# Reading a minibinder interface on maltose O-acetyltransferase

Target, maltose O-acetyltransferase from Marisediminitalea (possibly one domain of it): MEIPKDVWQAIQDGDWYLGNASELQVLRLHASQLCWFINQPNHNEQARKEALQQLLPNVVNVEIGGHFACDFGINIFCNGPLLVKHNVVILDHNKVNLGSHVVIEEGVVIATVTHPLEEQKRKAGWQQAHAIHIGNHVTLGAHCSVLPGASIPDNTTVPAGTVVTKSMYAL

Starting minibinder, the first reference: MKEYEDLTPEQKKVFKSLSALAKVLGADNLTPKEIEAIGVNVKVAGLEDLKEFFELFLKVEKEKNQ

Predicted starting complex, target first:
Amino acid sequence: MEIPKDVWQAIQDGDWYLGNASELQVLRLHASQLCWFINQPNHNEQARKEALQQLLPNVVNVEIGGHFACDFGINIFCNGPLLVKHNVVILDHNKVNLGSHVVIEEGVVIATVTHPLEEQKRKAGWQQAHAIHIGNHVTLGAHCSVLPGASIPDNTTVPAGTVVTKSMYAL
Amino acid sequence: MKEYEDLTPEQKKVFKSLSALAKVLGADNLTPKEIEAIGVNVKVAGLEDLKEFFELFLKVEKEKNQ
Repeated sequence: MEIPKDVWQAIQDGDWYLGNASELQVLRLHASQLCWFINQPNHNEQARKEALQQLLPNVVNVEIGGHFACDFGINIFCNGPLLVKHNVVILDHNKVNLGSHVVIEEGVVIATVTHPLEEQKRKAGWQQAHAIHIGNHVTLGAHCSVLPGASIPDNTTVPAGTVVTKSMYAL
Repeated sequence: MKEYEDLTPEQKKVFKSLSALAKVLGADNLTPKEIEAIGVNVKVAGLEDLKEFFELFLKVEKEKNQ
């Protein structure tokens, strides 16, 4: 199968795509440069706030601790308030939808991306990504891993070190 | 790194979380950002380093498959 002409559409539909596509690499580089800037210890607060708005254009009223990383930034959605503590990584190849009053404790990883089980496809760079939904008033305890397709209901406190799968809170 | 049973209860929780993440991401073909995600947690939780983490990860996965 040829690389899709609109790789973004393939990702959002949950289809397989090549993660090393050049248009994705350009966006990752841009996000990486912004992450580097916001993580610098001695920039002024206003400059950091402006960089955060560029990195996270769909997130309103966010406070982010040091050593934050994301793949794209543009696929993270939150109307706020959002508190993100230190060392959080969000692999936002697909949408990460966060409700209001979400707290993400230190060391949490939120991953929308998965790789194929077949070794040859993994080596070729194939990926798939499934959106993640986090409700209002959710706390993600330290070092949780939120996996592709996970959906966390409102008013949930996820204990530290929990692996949140797509089935964990399914109704 | 020592054996899984030498880990503290808190370290076991982090190890299990990172192990589930490594399986989903495909531990044999991680991107730089995926390595960063695992590595930061390895360091903060006192699981030594990425090499030690993955050696223990593979050992535990082998034991599960027996």

Every structure here is modelled, and every verdict on binding rests on a computed judgement of the interface, not on a measurement.

## The two helices and the loop between them

What happens if two charged side chains are neutralized at once, with Lys16Met/Glu34Gln? In the reference, Lys16 on helix 1 only grazes the target's Val163, while Glu34 on helix 2 hydrogen-bonds to the target's His115.

Prediction: computed binding goes down, and the reference stays as it was. The model gives no trustworthy placement for this variant, so its new contacts can't be read. Gln34 is still polar but has lost the negative charge, which may suit His115 less well. The two mutations are not separated.

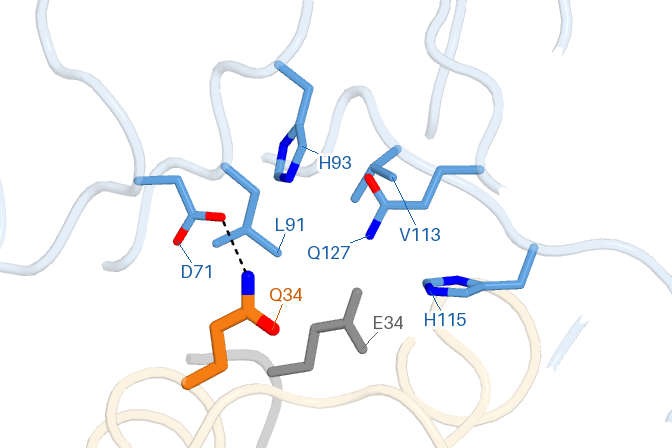
Glu34Gln in close-up, with the old side chain gray, the new one orange, and the target's Asp71, Leu91, His93, Val113, His115 and Gln127 blue. In every panel, a dashed line is a polar contact in that particular model; the text counts only contacts that most of the models share.

Now take Val24Ile/Asn29Phe. Val24, near the end of helix 1, lies against the target's Thr114, Leu147 and Pro148, and its backbone hydrogen-bonds to Thr114 and His115. Asn29, in the loop, hydrogen-bonds through its side chain to the backbone of the target's Arg122. Does extra bulk at both places help?

Prediction: the variant is predicted to bind much more tightly, and both mutations enter the reference. Ile24 keeps all of Val24's contacts. Phe29 gives up the hydrogen bond and rests on the target's Arg122 and Lys123 instead. A broad aromatic ring can cover the long side chains of such residues, a likely source of gain, though this pair alone can't divide the credit.

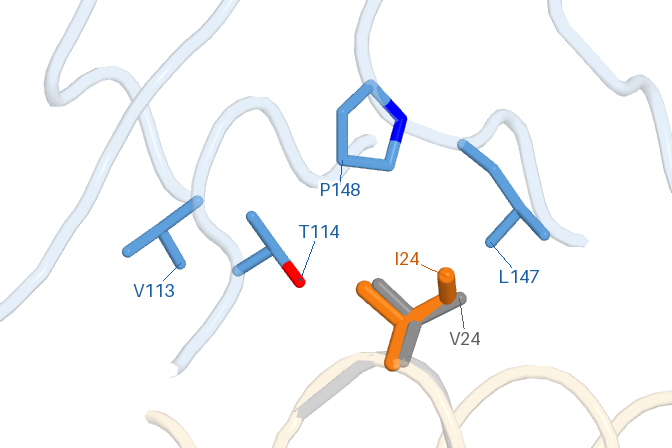
Val24Ile in close-up, with the target's Val113, Thr114, Leu147 and Pro148.

Glu36, on helix 2, just reaches the target's Ala69 and Val89. Would an uncharged, flexible side chain do more there, as in Glu36Met?

Prediction: computed binding goes up, and Met36 joins the reference. It now packs properly against Ala69 and Val89. The probable reason is simple: both neighbors are nonpolar, and methionine suits them better than a charged glutamate.

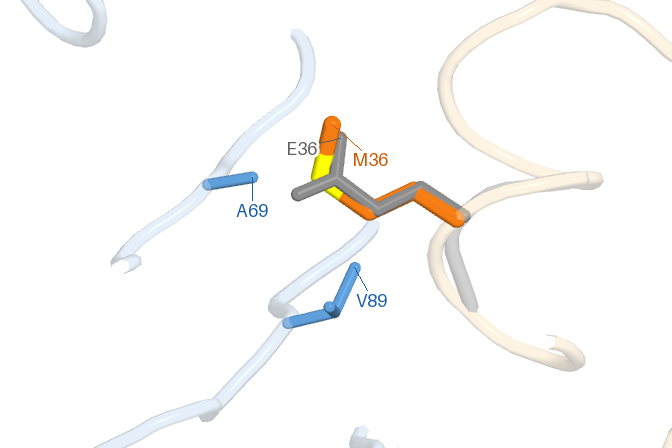
Glu36Met in close-up, with the target's Ala69 and Val89.

How much of the loop's contact depends on the ring of Phe29? The mutation Phe29Ala tests it. In the reference, Phe29 covers the target's Glu119, Arg122 and Lys123.

Prediction: much weaker binding is expected, so Phe29 stays. Ala29 touches only Arg122. Contacts elsewhere go too, including those of the binder's Lys13 with the target's Gly161 and of Asn41 with His143. Alanine is probably too small to cover this charged patch in this version of the binder.

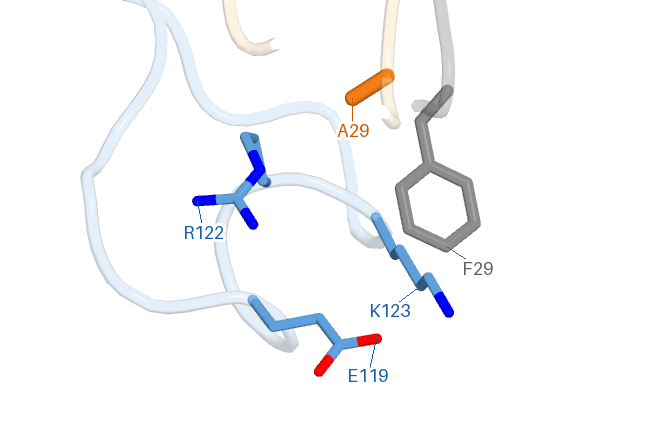
Phe29Ala in close-up, with the target's Glu119, Arg122 and Lys123.

## Helix 1, the loop and the far end of helix 2

Consider Ala20Lys/Asp28Ser. Ala20, on helix 1, packs against the target's Val163. Asp28, in the loop, forms a salt bridge with the target's Arg122. Can the interface take a new charge at one site and the loss of a charge at the other?

Prediction: computed binding goes down sharply, and neither mutation is kept. No reliable pose emerges, so there are no new contacts to interpret. Lysine is long and charged where a small side chain met a nonpolar one, and serine can't form a salt bridge; either change could hurt, and the pair doesn't say which does.

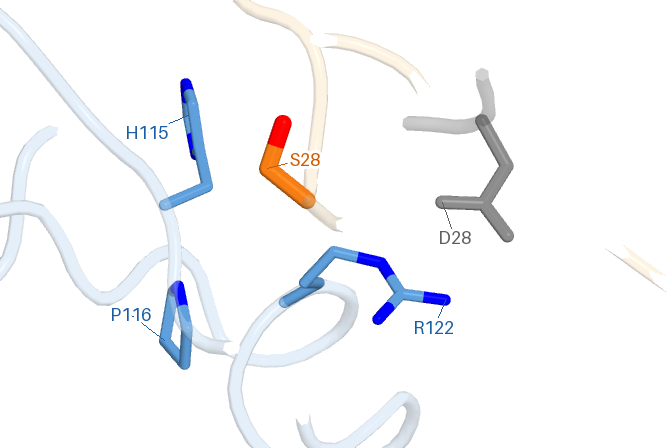
Asp28Ser in close-up, the variant laid onto the earlier design's pose, with the target's His115, Pro116 and Arg122.

Valine and threonine are close in size, but threonine carries a hydroxyl. Does that matter in Val44Thr, on helix 2, where Val44 packs against the target's His143?

Prediction: the variant is predicted to bind far more weakly, and Val44 remains. Thr44 makes only slight contact with the target's Asn87 and His143. Lys13 also loses its contacts with Ala160 and Gly161, while Leu25 and Lys33 each gain one. The added polarity may explain the poorer packing, although so large a drop from so small a change is not fully accounted for.

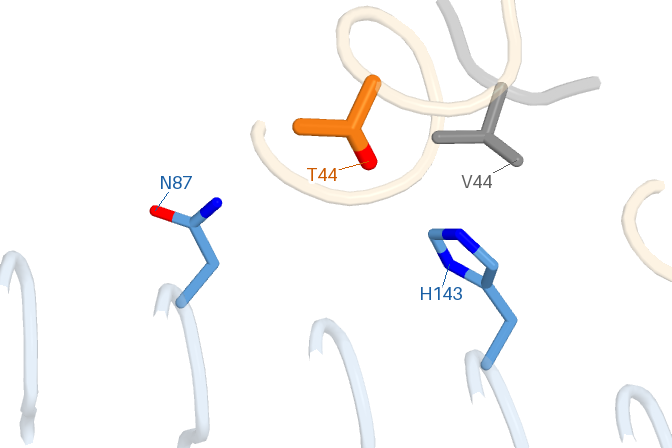
Val44Thr in close-up, the old binder laid onto the new pose, with the target's Asn87 and His143.

Back in the loop, could a mid-sized, polar side chain stand in for the ring? Phe29Thr replaces the residue that covers the target's Glu119, Arg122 and Lys123.

Prediction: computed binding falls a long way, and the reference keeps Phe29. Thr29 still packs on Arg122 and Lys123 but no longer on Glu119. As with alanine, the likely shortfall is nonpolar, aromatic surface.

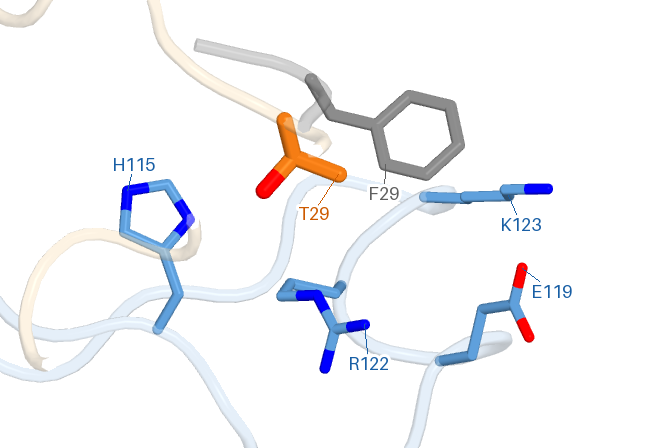
Phe29Thr in close-up, with the target's His115, Glu119, Arg122 and Lys123.

## Helix 1 and its run into the loop

What can mutations do where the binder hardly meets the target? In Leu18Ala/Ala27Pro, neither Leu18 on helix 1 nor Ala27 in the loop has a steady target contact.

Prediction: tighter binding is expected, and both mutations are carried forward. Ala18 and Pro27 merely graze the target's Ser145 and Arg122. Elsewhere, Leu25 now packs on the target's Val113, and Glu34 gains a hydrogen bond to Gln127, while Ile24 loses Leu147. Proline restricts the backbone, which might steady the loop, but the contacts neither prove this nor divide the credit.

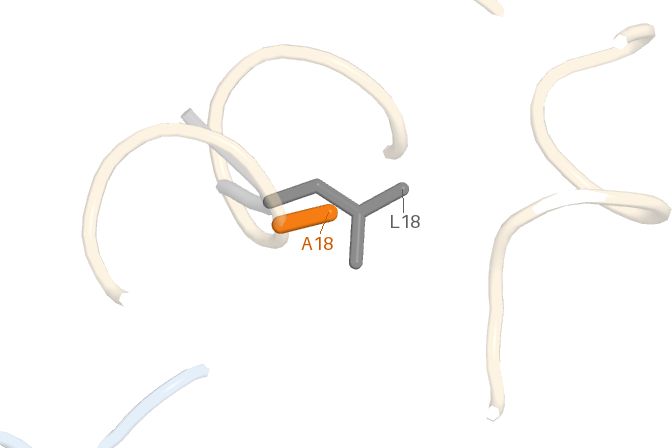
Leu18Ala in close-up, with no target residue near enough to be drawn.

Is it enough to keep the negative charge at position 28 if the side chain grows longer? Asp28Glu/Leu30Phe asks this while also enlarging a neighbor. Asp28 sits close to the target's Glu119, a like charge, but pairs with Arg122; Leu30 only brushes the target's His115.

Prediction: computed binding goes down, and both mutations are dropped. Glu28 remains near Glu119 but loses the salt bridge with Arg122, and Phe30 has no steady contact. The charge alone seems insufficient if its length spoils the pairing, though Leu30Phe may share the blame.

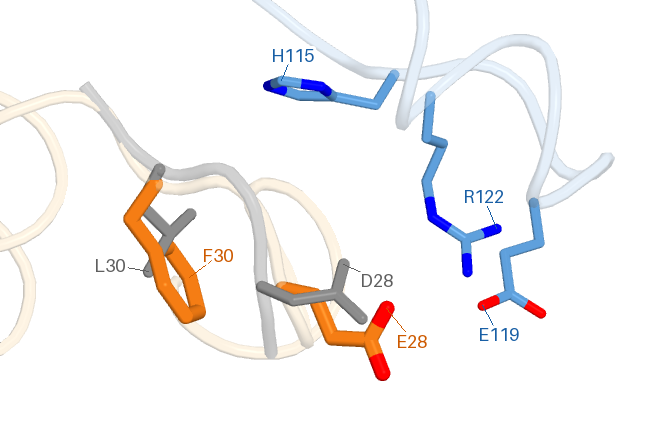
Asp28Glu and Leu30Phe in close-up, with the target's His115, Glu119 and Arg122.

If a ring can serve the loop, can rings serve helix 1? With Leu21Phe/Ile24Tyr, two aliphatic residues become aromatic. Leu21 packs on the target's Val109 and Ser145; Ile24 packs on Pro148, and its backbone hydrogen-bonds with that of His115.

Prediction: the variant is predicted to bind much more weakly, and the aliphatic pair stays. Phe21 reaches Val109 and Ala111, and Tyr24 touches Thr114, Leu147 and Pro148, yet the backbone bond to His115 is gone, as is Leu25's. The larger side chains probably don't fit without disturbing this backbone pairing. Which ring costs more is unknown.

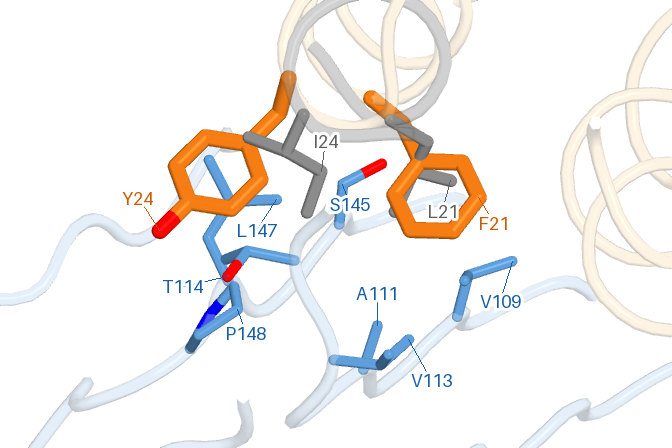
Ile24Tyr and Leu21Phe in close-up, with the target's Val109, Ala111, Val113, Thr114, Ser145, Leu147 and Pro148.

What if the loop's side chain is removed altogether? Phe29Gly takes away the ring that now lies on the target's Arg122 and Lys123.

Prediction: computed binding is about level, and the reference is unchanged. Gly29 only grazes His115 and Arg122. Since alanine and threonine were costly before Leu18Ala/Ala27Pro arrived, the ring may matter less in the present binder. The contacts don't show why.

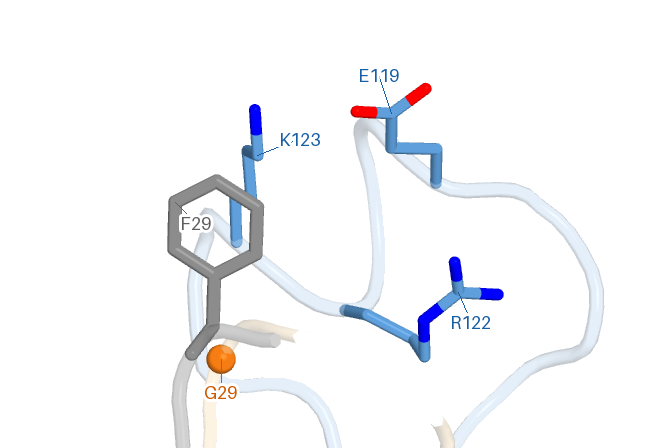
Phe29Gly in close-up, with the target's Glu119, Arg122 and Lys123.

Next comes Ser17Asp/Phe29Leu. Ser17, on helix 1, hydrogen-bonds through its side chain to Ser145 and to the backbone of His143 and Ser145, all on the target; its own backbone bonds to Ser145 as well. Phe29 covers Arg122 and Lys123. Will a charge and an aliphatic side chain serve instead?

Prediction: a large loss of binding is computed, and the reference stands. With no dependable pose, the new contacts are unknown. Aspartate brings a negative charge into a tightly bonded spot, a plausible problem, but this pair can't isolate it.

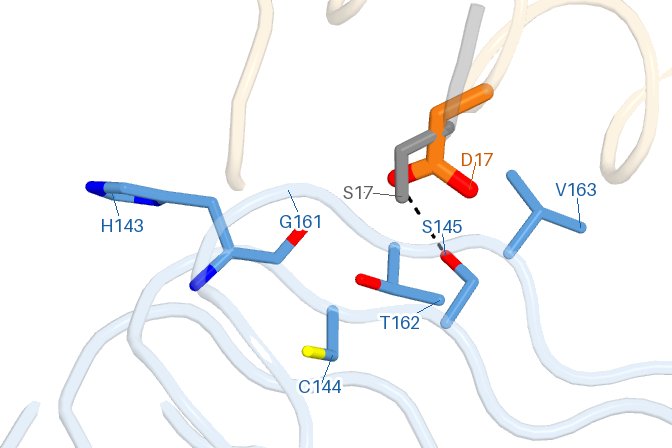
Ser17Asp in close-up, with the target's His143, Cys144, Ser145, Gly161, Thr162 and Val163.

## Helix 2, helix 1 and the loop's end

Lys33, on helix 2, hydrogen-bonds to the target's Ser32 and to the backbone of Cys70, and packs on Ala69 and Asp71. Does the interface need those polar links, or will Lys33Val do?

Prediction: no real change in computed binding, so lysine stays by default. Val33 packs on the target's Cys70 and Leu91. Nonpolar contact may roughly repay the lost hydrogen bonds.

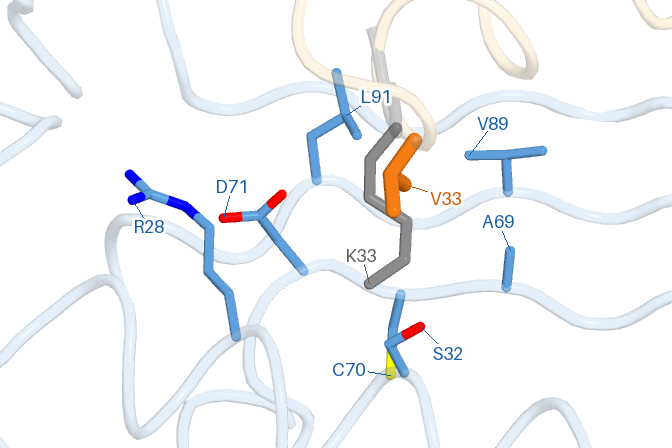
Lys33Val in close-up, with the target's Arg28, Ser32, Ala69, Cys70, Asp71, Val89 and Leu91.

What does Ser17Asp do by itself, set against the same serine bonds to the target's His143 and Ser145?

Prediction: the variant is again predicted to bind far more weakly, and Ser17 is retained. Asp17 still bonds to Ser145 and packs on Val163, but loses the link to His143 and its own backbone bond to Ser145. A larger, charged side chain probably suits this close-fitting site poorly. The mutation is thus harmful enough alone, while Phe29Leu remains unjudged.

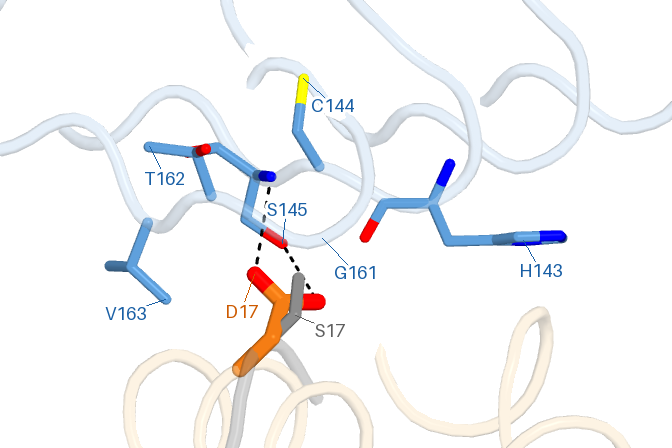
Ser17Asp in close-up, with the target's His143, Cys144, Ser145, Gly161, Thr162 and Val163.

Can two lightly used positions be improved together? In Lys16Tyr/Met36Ile, Lys16 grazes the target's Val163, and Met36 now only skims Ala69 and Val89.

Prediction: computed binding holds steady, and neither mutation is adopted. Tyr16 packs on Val163, but Ile36 just skims Val89, and Glu34 loses its bond to Gln127. Small gains and losses may cancel.

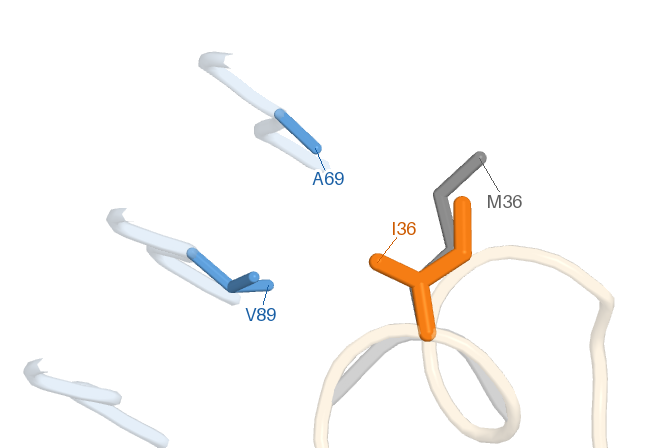
Met36Ile in close-up, with the target's Ala69 and Val89.

Asn41, on helix 2, hydrogen-bonds to the target's His143 and to the backbone of Gly107, and packs on both residues. Is asparagine special, or does Asn41His work too?

Prediction: the two come out about equal, and Asn41 stays. His41 bonds to His143 and Ser145 and packs on Val109 and His143, but loses the Gly107 bond. Histidine is also polar, which may be why one set of bonds can replace another.

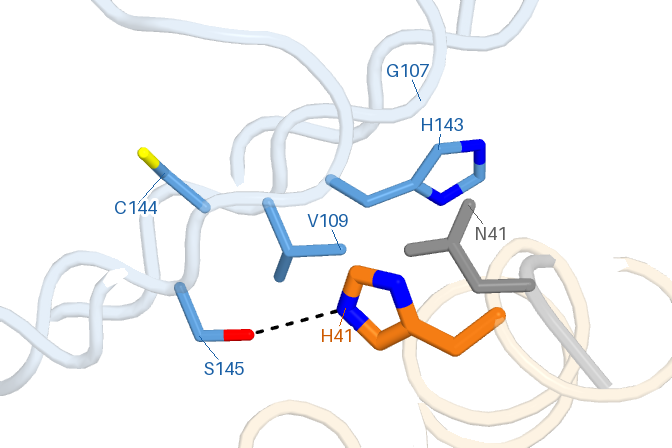
Asn41His in close-up, with the target's Gly107, Val109, His143, Cys144 and Ser145.

Does the shape of the aliphatic residue at the loop's end matter? Leu30Met changes a side chain that barely meets the target's His115.

Prediction: binding is computed to be essentially unchanged, and leucine is kept. Met30 has no steady target contact. With so little touching before or after, a flat result is unsurprising.

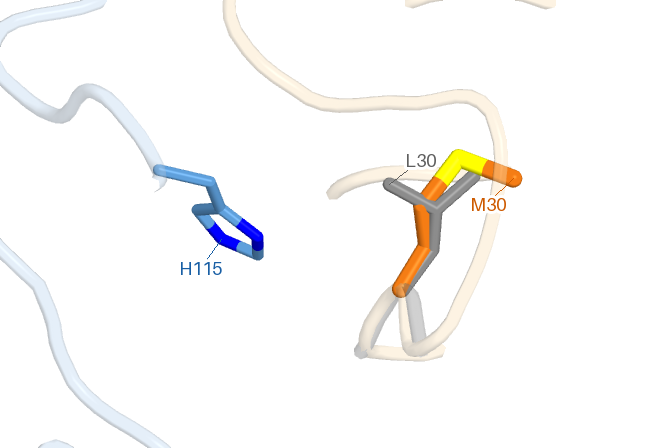
Leu30Met in close-up, with the target's His115.

The best design overall is therefore the reference carrying Leu18Ala, Val24Ile, Ala27Pro, Asn29Phe and Glu36Met, predicted to bind far more tightly than the start.

Final design: MKEYEDLTPEQKKVFKSASALAKILGPDFLTPKEIMAIGVNVKVAGLEDLKEFFELFLKVEKEKNQ

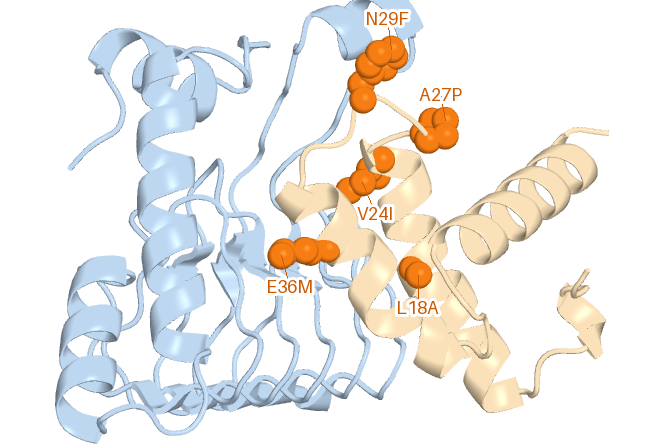
The whole final complex, target pale blue and binder pale orange, with side chains that differ from the start as orange spheres.

## What this target wants from a binder

On helix 1, the predictions favor a small, uncharged, hydrogen-bonding serine at 17, facing the target's His143 and Ser145; aspartate there is costly even alone. They favor small Ala20 beside Val163, and aliphatic side chains at 21 and 24, where paired aromatics fare badly.

In the loop, they favor Asp28 opposite Arg122. Serine and the longer glutamate both lose, though each came with another mutation. Phe29 helps cover Arg122 and Lys123, and alanine and threonine were poor substitutes in an earlier reference, but glycine is tolerated in the later one. The benefit of Ala18 with Pro27 is shared and unexplained.

On helix 2, they favor nonpolar Val44 against His143 and an uncharged, nonpolar residue at 36 near Ala69 and Val89. Glu34 looks worth keeping for His115, although its only test was a paired one. Position 33 accepts lysine or valine, and 41 accepts asparagine or histidine.

What to avoid, then, is charge at 17, polarity at 44, and bulk on helix 1 that costs the backbone bonds to His115.